Q: The target is protein vraC from Mammaliicoccus.

Target sequence: MQHYLEDGIEIIDVIFNKEDVEAYKKILPIKKNNCAVPVLYLASLWPEFSIFERFLEKEIYLKETSVEQYKAIDVDTIYKAELKNEKIKKVKSFTIYEFSLTITSGDNIYTRLKQTFVGK

Starting minibinder, the first reference: RRLRFVSLAAPDENGNEIQVIIIAPGNMDPEDWELFDLLLRSMVIIIRVYDEDGELVSEHKVKFTDETIDRIAELLNQ

Here is the predicted structure of the unmutated complex.
């Protein structure tokens, strides 16, 4: 079954709680992280988005991640998080989904995370 | 509810430890595990950090080692 995904953009306000971020760092070895919020921690935001709820019933696998950080993200600070479903493509029996998550404050872009998923 | 999120440190191309989050379905059967293993072995994580002038300051590329893949499977089986 082939169709184009609707262009879904969802924007939420987020605050990265200091205690949660520090707990994340303590579970894993911390050695060279000068950033208040580790960039890949942003992937923990997916469940906060209603667009992502479509995938709760699917078998999806993470295939690729790319992150571009322009400004460090601070704990206990409010940001806008924009989730965009960039692409859906069927390849034989699999579906490829690409999502981008952009963290902003005012006119400034702080970090952009792109993740590609493979769904059966 | 069907997705699992697991966090771990994985080395980049220079041995620096990079915090990563892996997303996978829960309750994978053996065929799902085979697909997952293949995807992990081909997975690429790229992190680029830029300064205020738009110049690249650092780049980290993570390809999972056998040890990292084993650790991911272990965490998903908890």
């Amino acid at each position: 079954m082939q169709h184009y995904l609707e262009d879904g953009i969802e924007i939420i306000d987020v605050i990265f709680n200091k205690e949660d971020v520090e707990a994340y760092k303590k579970i894993l070895p911390i050695k060279k992280n000068n950033c208040a919020v580790p960039v890949l921690y942003l992937a923990s935001l997916w469940p906060e988005f209603s667009i992502f709820e479509r995938f709760l019933e699917k078998e999806i696998y993470l295939k690729e991640t790319s992150v571009e950080q322009y400004k460090a993200i601070d704990v206990d600070t409010i940001y806008k998080a924009e989730l965009k479903n960039e692409k859906i493509k069927k390849v034989k029996s699999f579906t490829i989904y690409e999502f981008s998550l952009t963290i902003t404050s005012g006119d400034n872009i702080y970090t952009r995370l792109k993740q590609t998923f493979v769904g059966k | 509810r069907r997705l699992r999120f697991v966090s771990l440190a994985a080395p980049d191309e220079n041995g620096n430890e990079i915090q990563v989050i892996i997303i996978a379905p829960g309750n994978m059967d053996p065929e799902d595990w085979e697909l997952f293993d293949l995807l992990l072995r081909s997975m690429v994580i790229i992190i680029r950090v830029y300064d205020e002038d738009g110049e690249l300051v650092s780049e980290h590329k993570v390809k999972f080692t056998d040890e990292t893949i084993d650790r991911i499977a272990e965490l998903l089986n908890q």

Every structure and outcome here is computed rather than measured.

The first variant carries Arg1Ala, Ile47Lys and Arg48Phe. The binder's Arg1 grazes target Leu56 and Glu57. In strand 3, Ile47 rests on target Val39 and Leu40, and Arg48 pairs backbones with target Val67 and Gln69. Does predicted binding rise?

A: No, it falls steeply, and no reliable complex emerges. Burying lysine's charge against a hydrophobic patch is a plausible cause, though no edit is isolated.

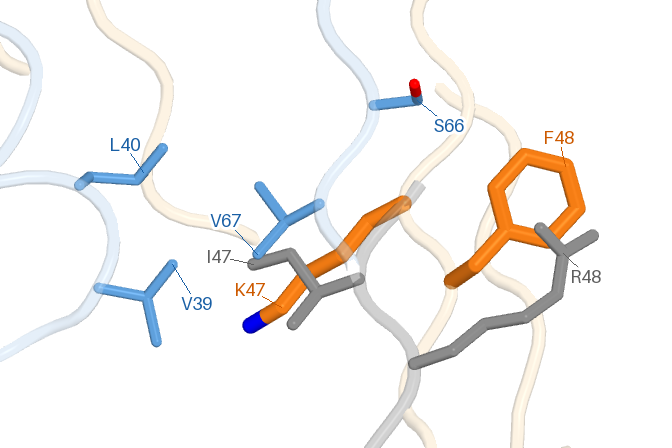
Arg48Phe and Ile47Lys, with old side chains gray, new ones orange, and target Val39, Leu40, Ser66 and Val67 blue. Here and below, any dashes link polar atoms that lie close in one sampled model; a bond that most other predictions lack is treated as absent in the text.

Q: Strand 2's Ile23 touches target Phe117 and pairs backbones with target Leu62; helix 2's Glu74 makes no lasting contact. Would Ile23Trp with Glu74Arg bind better or worse?

A: Better, by prediction, so this becomes the reference. Trp23 meets target Phe52 and Phe117, while Arg74 stays off the interface. The larger ring may fill an aromatic hollow, although either edit could contribute.

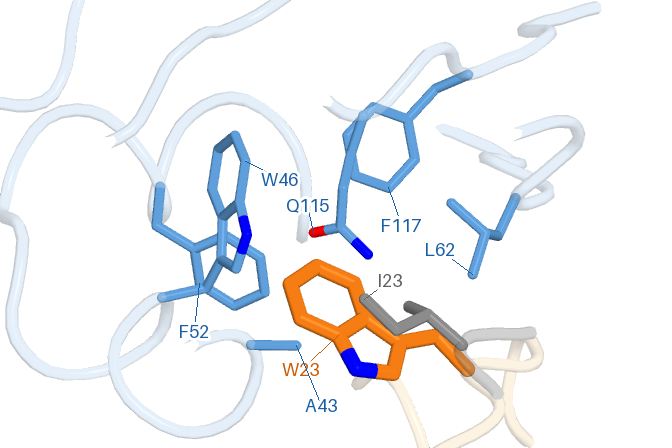
Ile23Trp among target Ala43, Trp46, Phe52 and Phe117.

Q: Next come Trp23Val and Ile45Tyr. Trp23 lies against those two phenylalanines, and strand 3's Ile45 against target Leu40 and Thr65. Should I worry?

A: Yes, binding is predicted to worsen greatly, with no dependable placement. Valine may leave a gap, and tyrosine may crowd the paired strands.

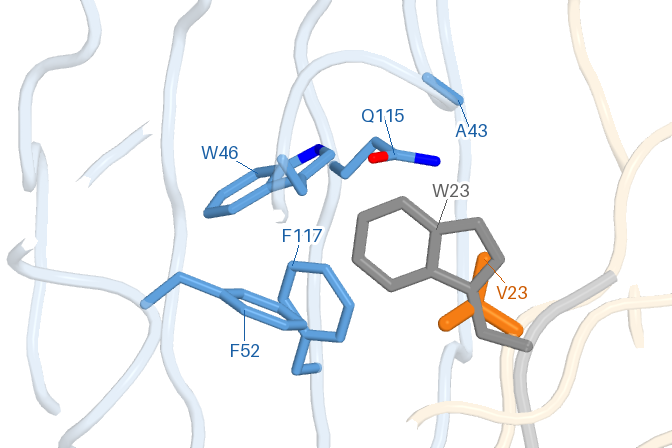
Trp23Val, laid onto the earlier design's pose, near target Trp46, Phe52 and Phe117.

Q: In strand 2, Gln19 touches target Tyr24 and Leu28, and Ile21 touches target Tyr24 and Tyr41. Helix 1's Asp32 forms a salt bridge with target Lys120 but sits near target Glu59. Does binding rise after Gln19Ala, Ile21Gly and Asp32Gln?

A: Yes, predicted binding rises sharply, making this the reference. The backbones of Ala19 and Gly21 hydrogen-bond to target Tyr24, Ala19 adds contact with target Ile27, and Gln32 hydrogen-bonds to target Glu59. Smaller side chains probably let the tyrosine reach the strand, while a neutral amide avoids repulsion between acids. Their shares cannot be separated.

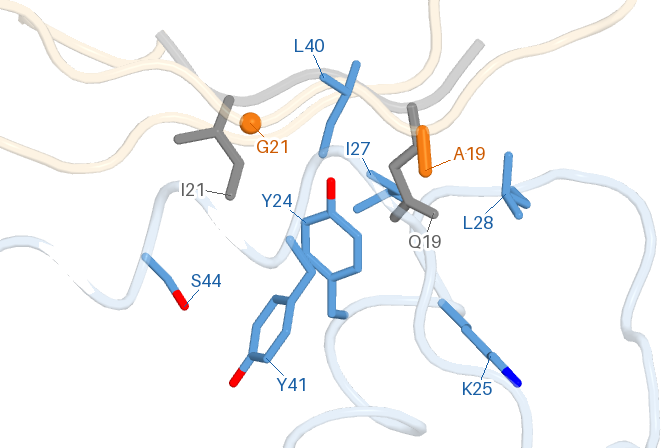
Gln19Ala and Ile21Gly beside target Tyr24, Ile27, Leu28 and Tyr41.

Q: Strand 2's Glu17 contacts target Pro29, helix 1's Leu39 contacts target Tyr61 and Val118, and loop residue Val44 brushes target Thr65. Would a variant with Glu17Gln, Leu39Ile and Val44Ile bind the target better or worse?

A: Much worse than the reference, in the prediction. Gln17 keeps its contact and Ile44 gains backbone bonds, but Ile39 loses target Val118 and Ile47 loses target Val67. Isoleucine branches nearer the backbone than leucine, which may spoil position 39's fit.

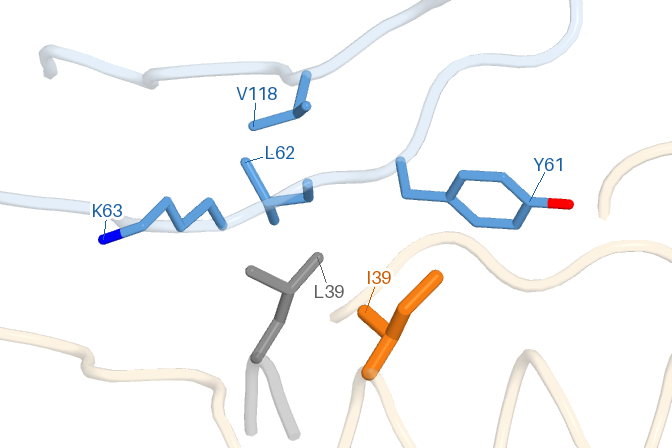
Leu39Ile near target Tyr61, Lys63 and Val118.

Q: Strand 1's Ser7 sits against target Tyr24, and Glu17 against target Pro29. Should Ser7Pro with Glu17Gln worry me?

A: Yes, binding is predicted to weaken severely. Gln17 drifts from its partner, and although Pro7 still touches target Tyr24, binder Ala19 and Gly21 lose their hydrogen bonds to it. Proline, rigid and lacking a backbone NH, probably distorts the sheet.

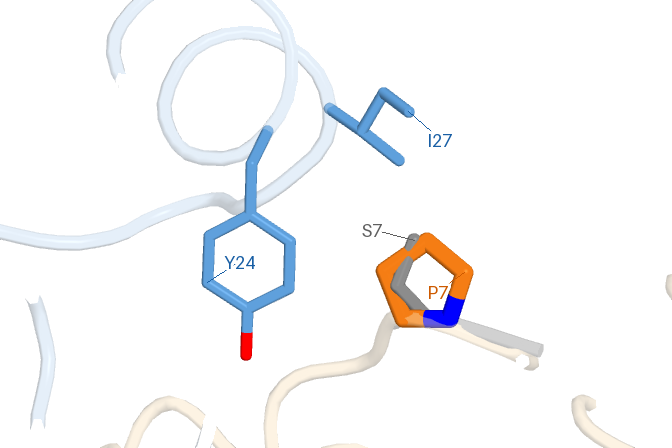
Ser7Pro beside target Tyr24 and Ile27.

Q: The binder's Trp23 now hydrogen-bonds to target Ala43's backbone and nestles against target Ser44, Trp46 and Pro47. Strand 3's Val49 skims target Gln69. Does binding rise after Trp23Asn and Val49Tyr?

A: No, predicted binding falls heavily, leaving the complex uncertain. Asparagine can donate a hydrogen bond but probably cannot replace the ring's broad surface; Tyr49 may also contribute.

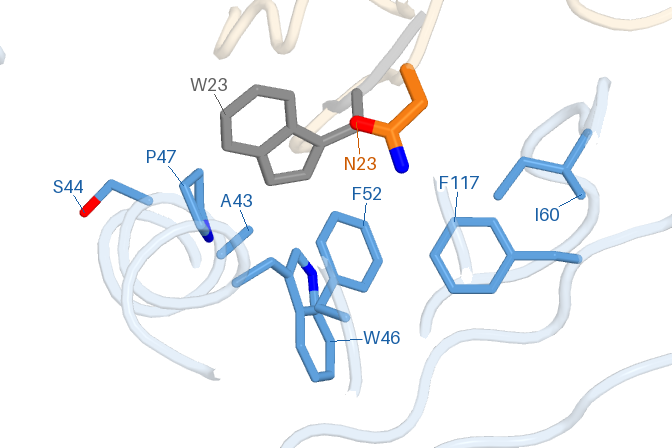
Trp23Asn among target Ala43, Ser44, Trp46 and Pro47.

Q: Neither the binder's loop residue Asp29 nor strand 4's Ser58 steadily contacts the target. Would Asp29Thr with Ser58Lys bind better or worse?

A: Better, as modelled, and it becomes the reference. Neither new residue engages the target, so contacts do not explain the gain.

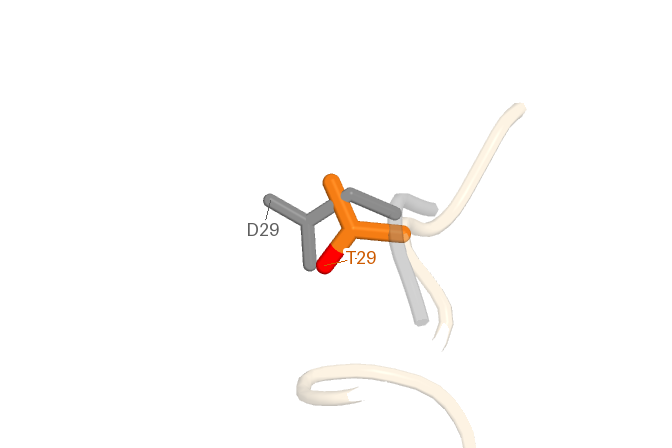
Asp29Thr, with no target residue close enough to draw.

Q: The binder's Ser7 touches target Tyr24, Leu39 touches target Tyr61, Lys63 and Val118, and Val44 grazes target Thr65. Should I worry about Ser7Pro, Leu39Ile and Val44Ile together?

A: Yes, a large loss is predicted. Ile44 pairs backbones with target Thr65, but Ile39 misses target Val118 and Ala19 releases target Tyr24. Both sheet and helix may fit less well.

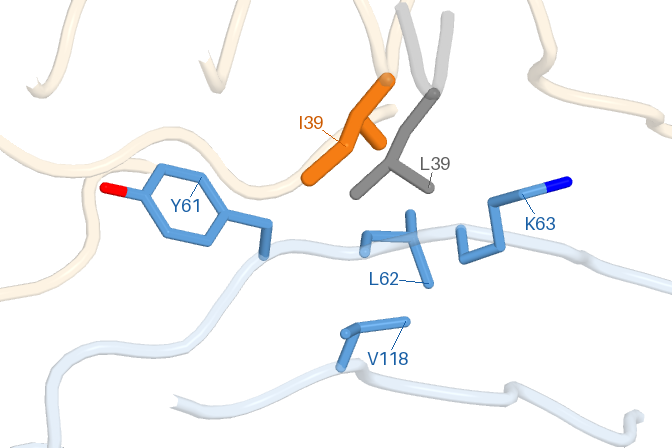
Leu39Ile beside target Tyr61, Lys63 and Val118.

Q: Does binding rise with just Ser7Pro and Leu39Ile, starting from those same contacts?

A: No, predicted binding falls far. Ile39 again misses target Val118, and Ala19 loses its hydrogen bond to target Tyr24. The damage therefore does not require Val44Ile.

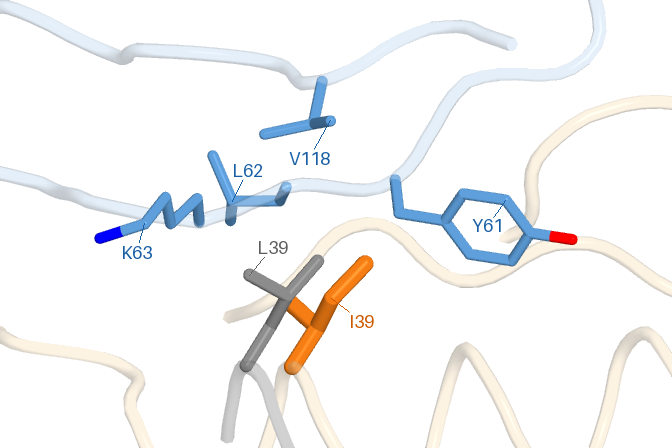
Leu39Ile with target Tyr61, Leu62, Lys63 and Val118.

Q: In the binder's loop, Met43 leans on target Leu62 and Lys63, while Val44 brushes target Thr65. Would Met43Ala with Val44Ile bind better or worse?

A: Worse than the reference, by prediction. Ile44 bonds to target Thr65's backbone, but Ala43 scarcely reaches target Lys63. Methionine's long side chain likely supplies packing that alanine cannot.

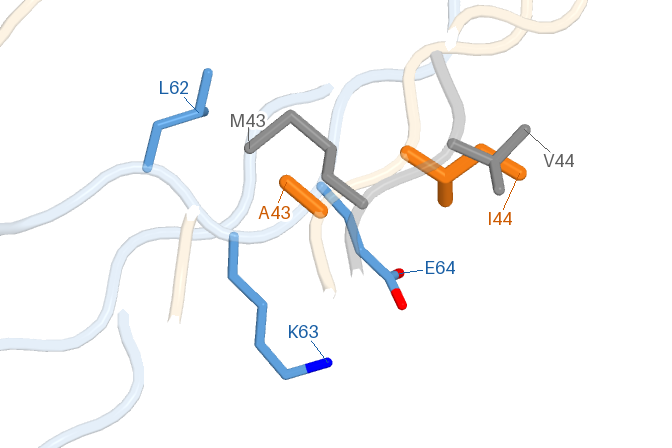
Met43Ala and Val44Ile near target Leu62, Lys63 and Glu64.

Q: The binder's Ser7 meets target Tyr24, and strand 2's Asn16 has no stable partner. Is Ser7Pro with Asn16Glu cause for concern?

A: Yes, binding is predicted to worsen greatly. Pro7 touches target Tyr24 and Ile27, and Glu16 stays unengaged. As in every Pro7 variant, Ala19 loses its hydrogen bond to target Tyr24, which points toward the proline.

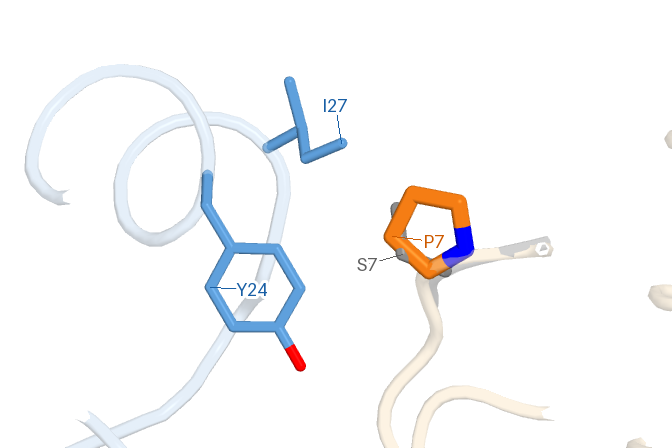
Ser7Pro near target Tyr24 and Ile27.

Q: In strand 2, Glu17 rests on target Pro29, while Ala24 makes no steady contact. Does binding rise after Glu17Gln and Ala24Val?

A: No, it is predicted to fall. Gln17 retains target Pro29 and Val24 stays off the interface, so contacts offer no clear explanation.

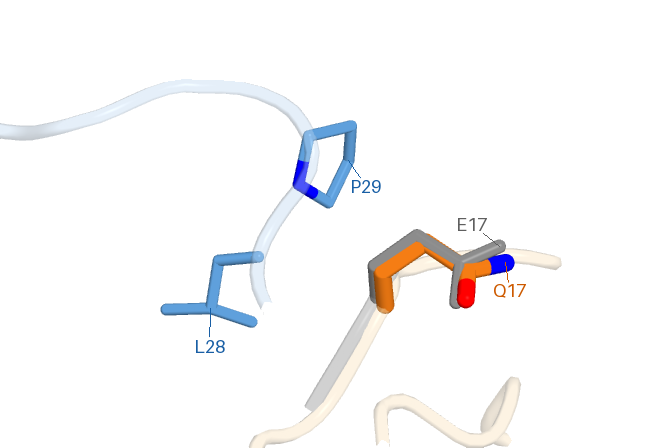
Glu17Gln beside target Leu28 and Pro29.

Q: Helix 1's Phe36 lies against target Tyr61, and Glu17 against target Pro29. Would Glu17Gln with Phe36Leu bind better or worse?

A: Far worse, as computed, with no trustworthy arrangement. Losing contact between two aromatic rings may unseat the helix, though Gln17 could share responsibility.

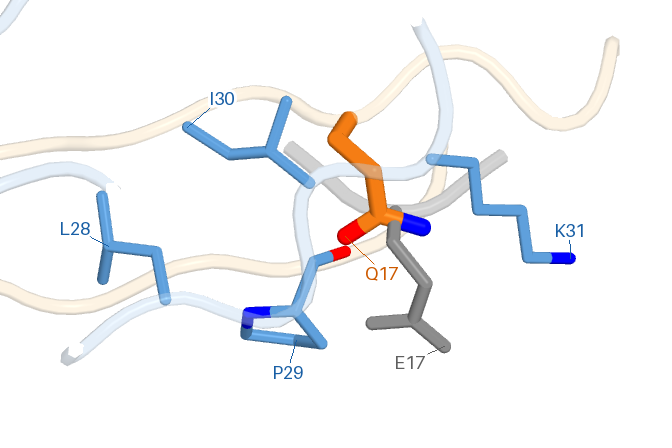
Glu17Gln near target Leu28, Pro29, Ile30 and Lys31.

Q: Should I worry about Phe36Leu with Val44Ile, where the old residues touch target Tyr61 and, faintly, Thr65?

A: Yes, predicted binding drops sharply, again without a settled complex. Both Leu36 variants behave alike, suggesting the ring matters, although neither isolates it.

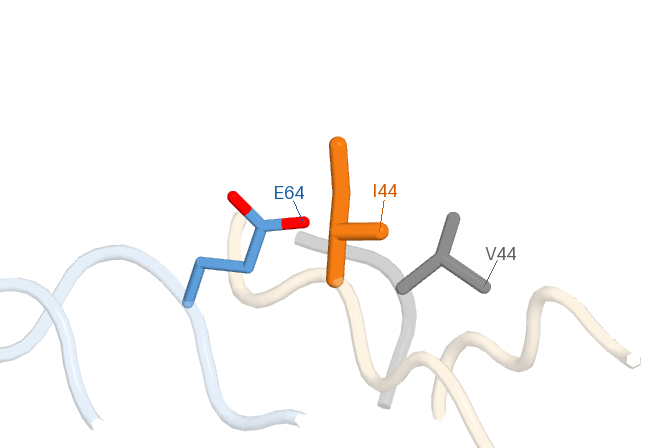
Val44Ile beside target Glu64.

Q: Strand 1's Leu8 skims target Ile27, while Ala19 and Gln32 hydrogen-bond to target Tyr24 and Glu59, respectively. Does binding rise after Leu8Phe, Ala19Gln and Gln32Asp?

A: No, predicted binding plunges, and the new contacts are uncertain. Restoring two starting residues may bring back crowding and charge repulsion, while Phe8 adds bulk of unknown effect.

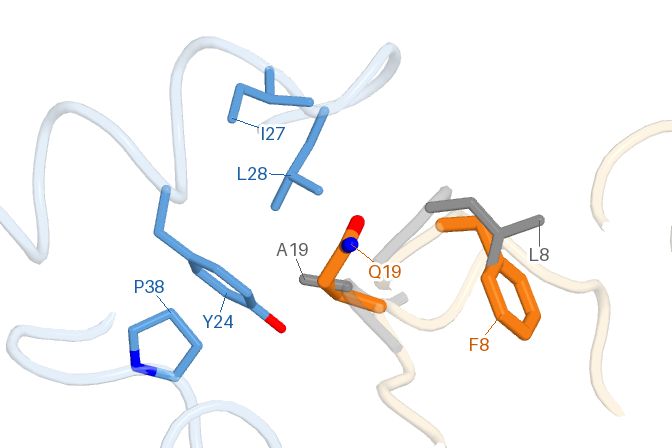
Ala19Gln and Leu8Phe near target Tyr24, Ile27 and Leu28.

Q: Strand 1's Leu3 tucks against target Phe52, Leu56 and Ile60. Strand 3's Tyr50 touches target Glu68 and Tyr70 and pairs backbones with target Gln69. Would Leu3Val with Tyr50Trp bind better or worse?

A: Much worse, by prediction, with no reliable docking. Valine may fall short of the hydrophobic patch, or tryptophan may disturb the strand pairing.

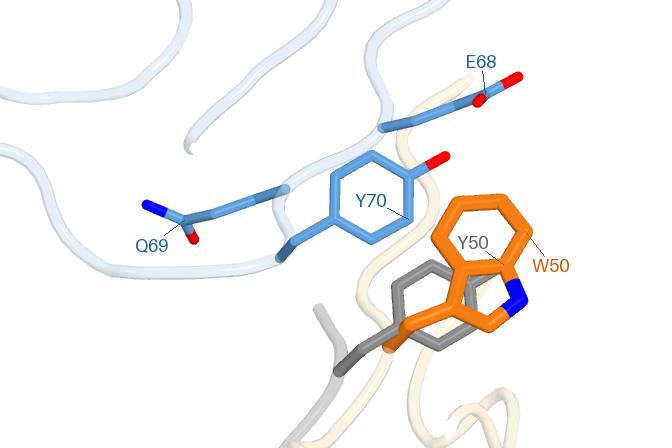
Tyr50Trp beside target Glu68, Gln69 and Tyr70.

Q: The binder's Leu3 occupies that patch, and strand 1's Ala9 lightly touches target Ile27, Leu28 and Pro29. Should Leu3Phe with Ala9Gly worry me?

A: Yes, binding is predicted to suffer badly, and no clear complex forms. Phenylalanine may fit leucine's space poorly, while flexible glycine may loosen the strand.

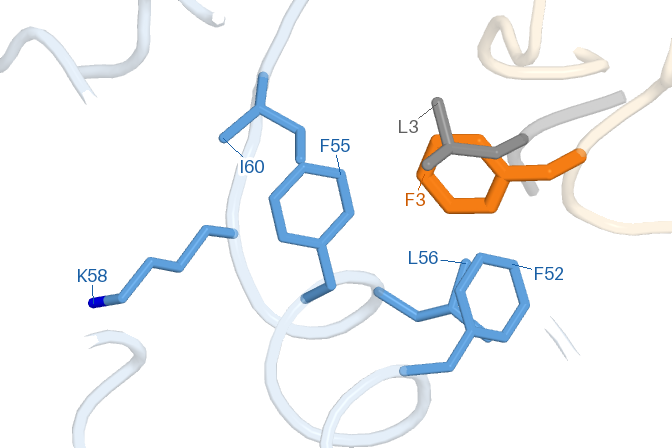
Leu3Phe among target Phe52, Phe55, Leu56 and Ile60.

Q: Which design is best overall?

A: The one carrying Gln19Ala, Ile21Gly, Ile23Trp, Asp29Thr, Asp32Gln, Ser58Lys and Glu74Arg. It is predicted to bind far better than the start, with a confidently modelled interface.

Its sequence: RRLRFVSLAAPDENGNEIAVGIWAPGNMTPEQWELFDLLLRSMVIIIRVYDEDGELVKEHKVKFTDETIDRIARLLNQ

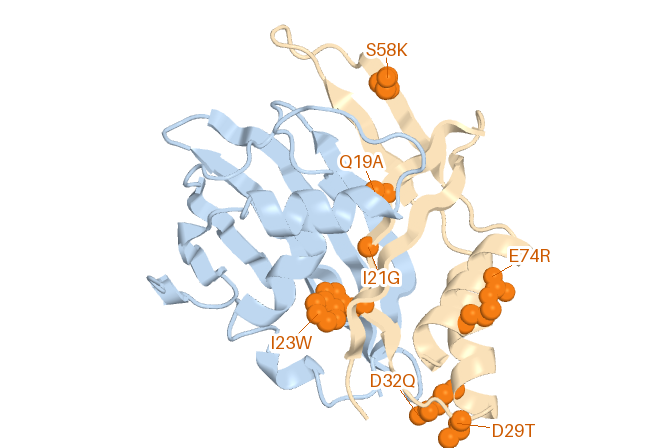
The whole final complex, with the target pale blue, the binder pale orange and side chains that differ from the start as orange spheres.

Q: What does this target want from a binder?

A: The predictions favor a strand whose positions 46, 48 and 50 pair backbones with target Thr65, Val67 and Gln69, with aliphatic Ile45 and Ile47 covering target Leu40. They favor tiny residues at binder positions 19 and 21 beside target Tyr24, tryptophan at 23 against target Ala43 and Trp46, and a neutral hydrogen-bonding side chain at 32 facing target Glu59. They also favor keeping binder Leu3 on the patch around target Phe52, and binder Phe36, Leu39 and Met43 along target Tyr61 to Lys63.

Because edits come in groups, individual warnings are inferences. The predictions argue against proline at binder position 7, charge at 47, smaller side chains at 23, 36 or 43, and reshaping the leucines at 3 and 39.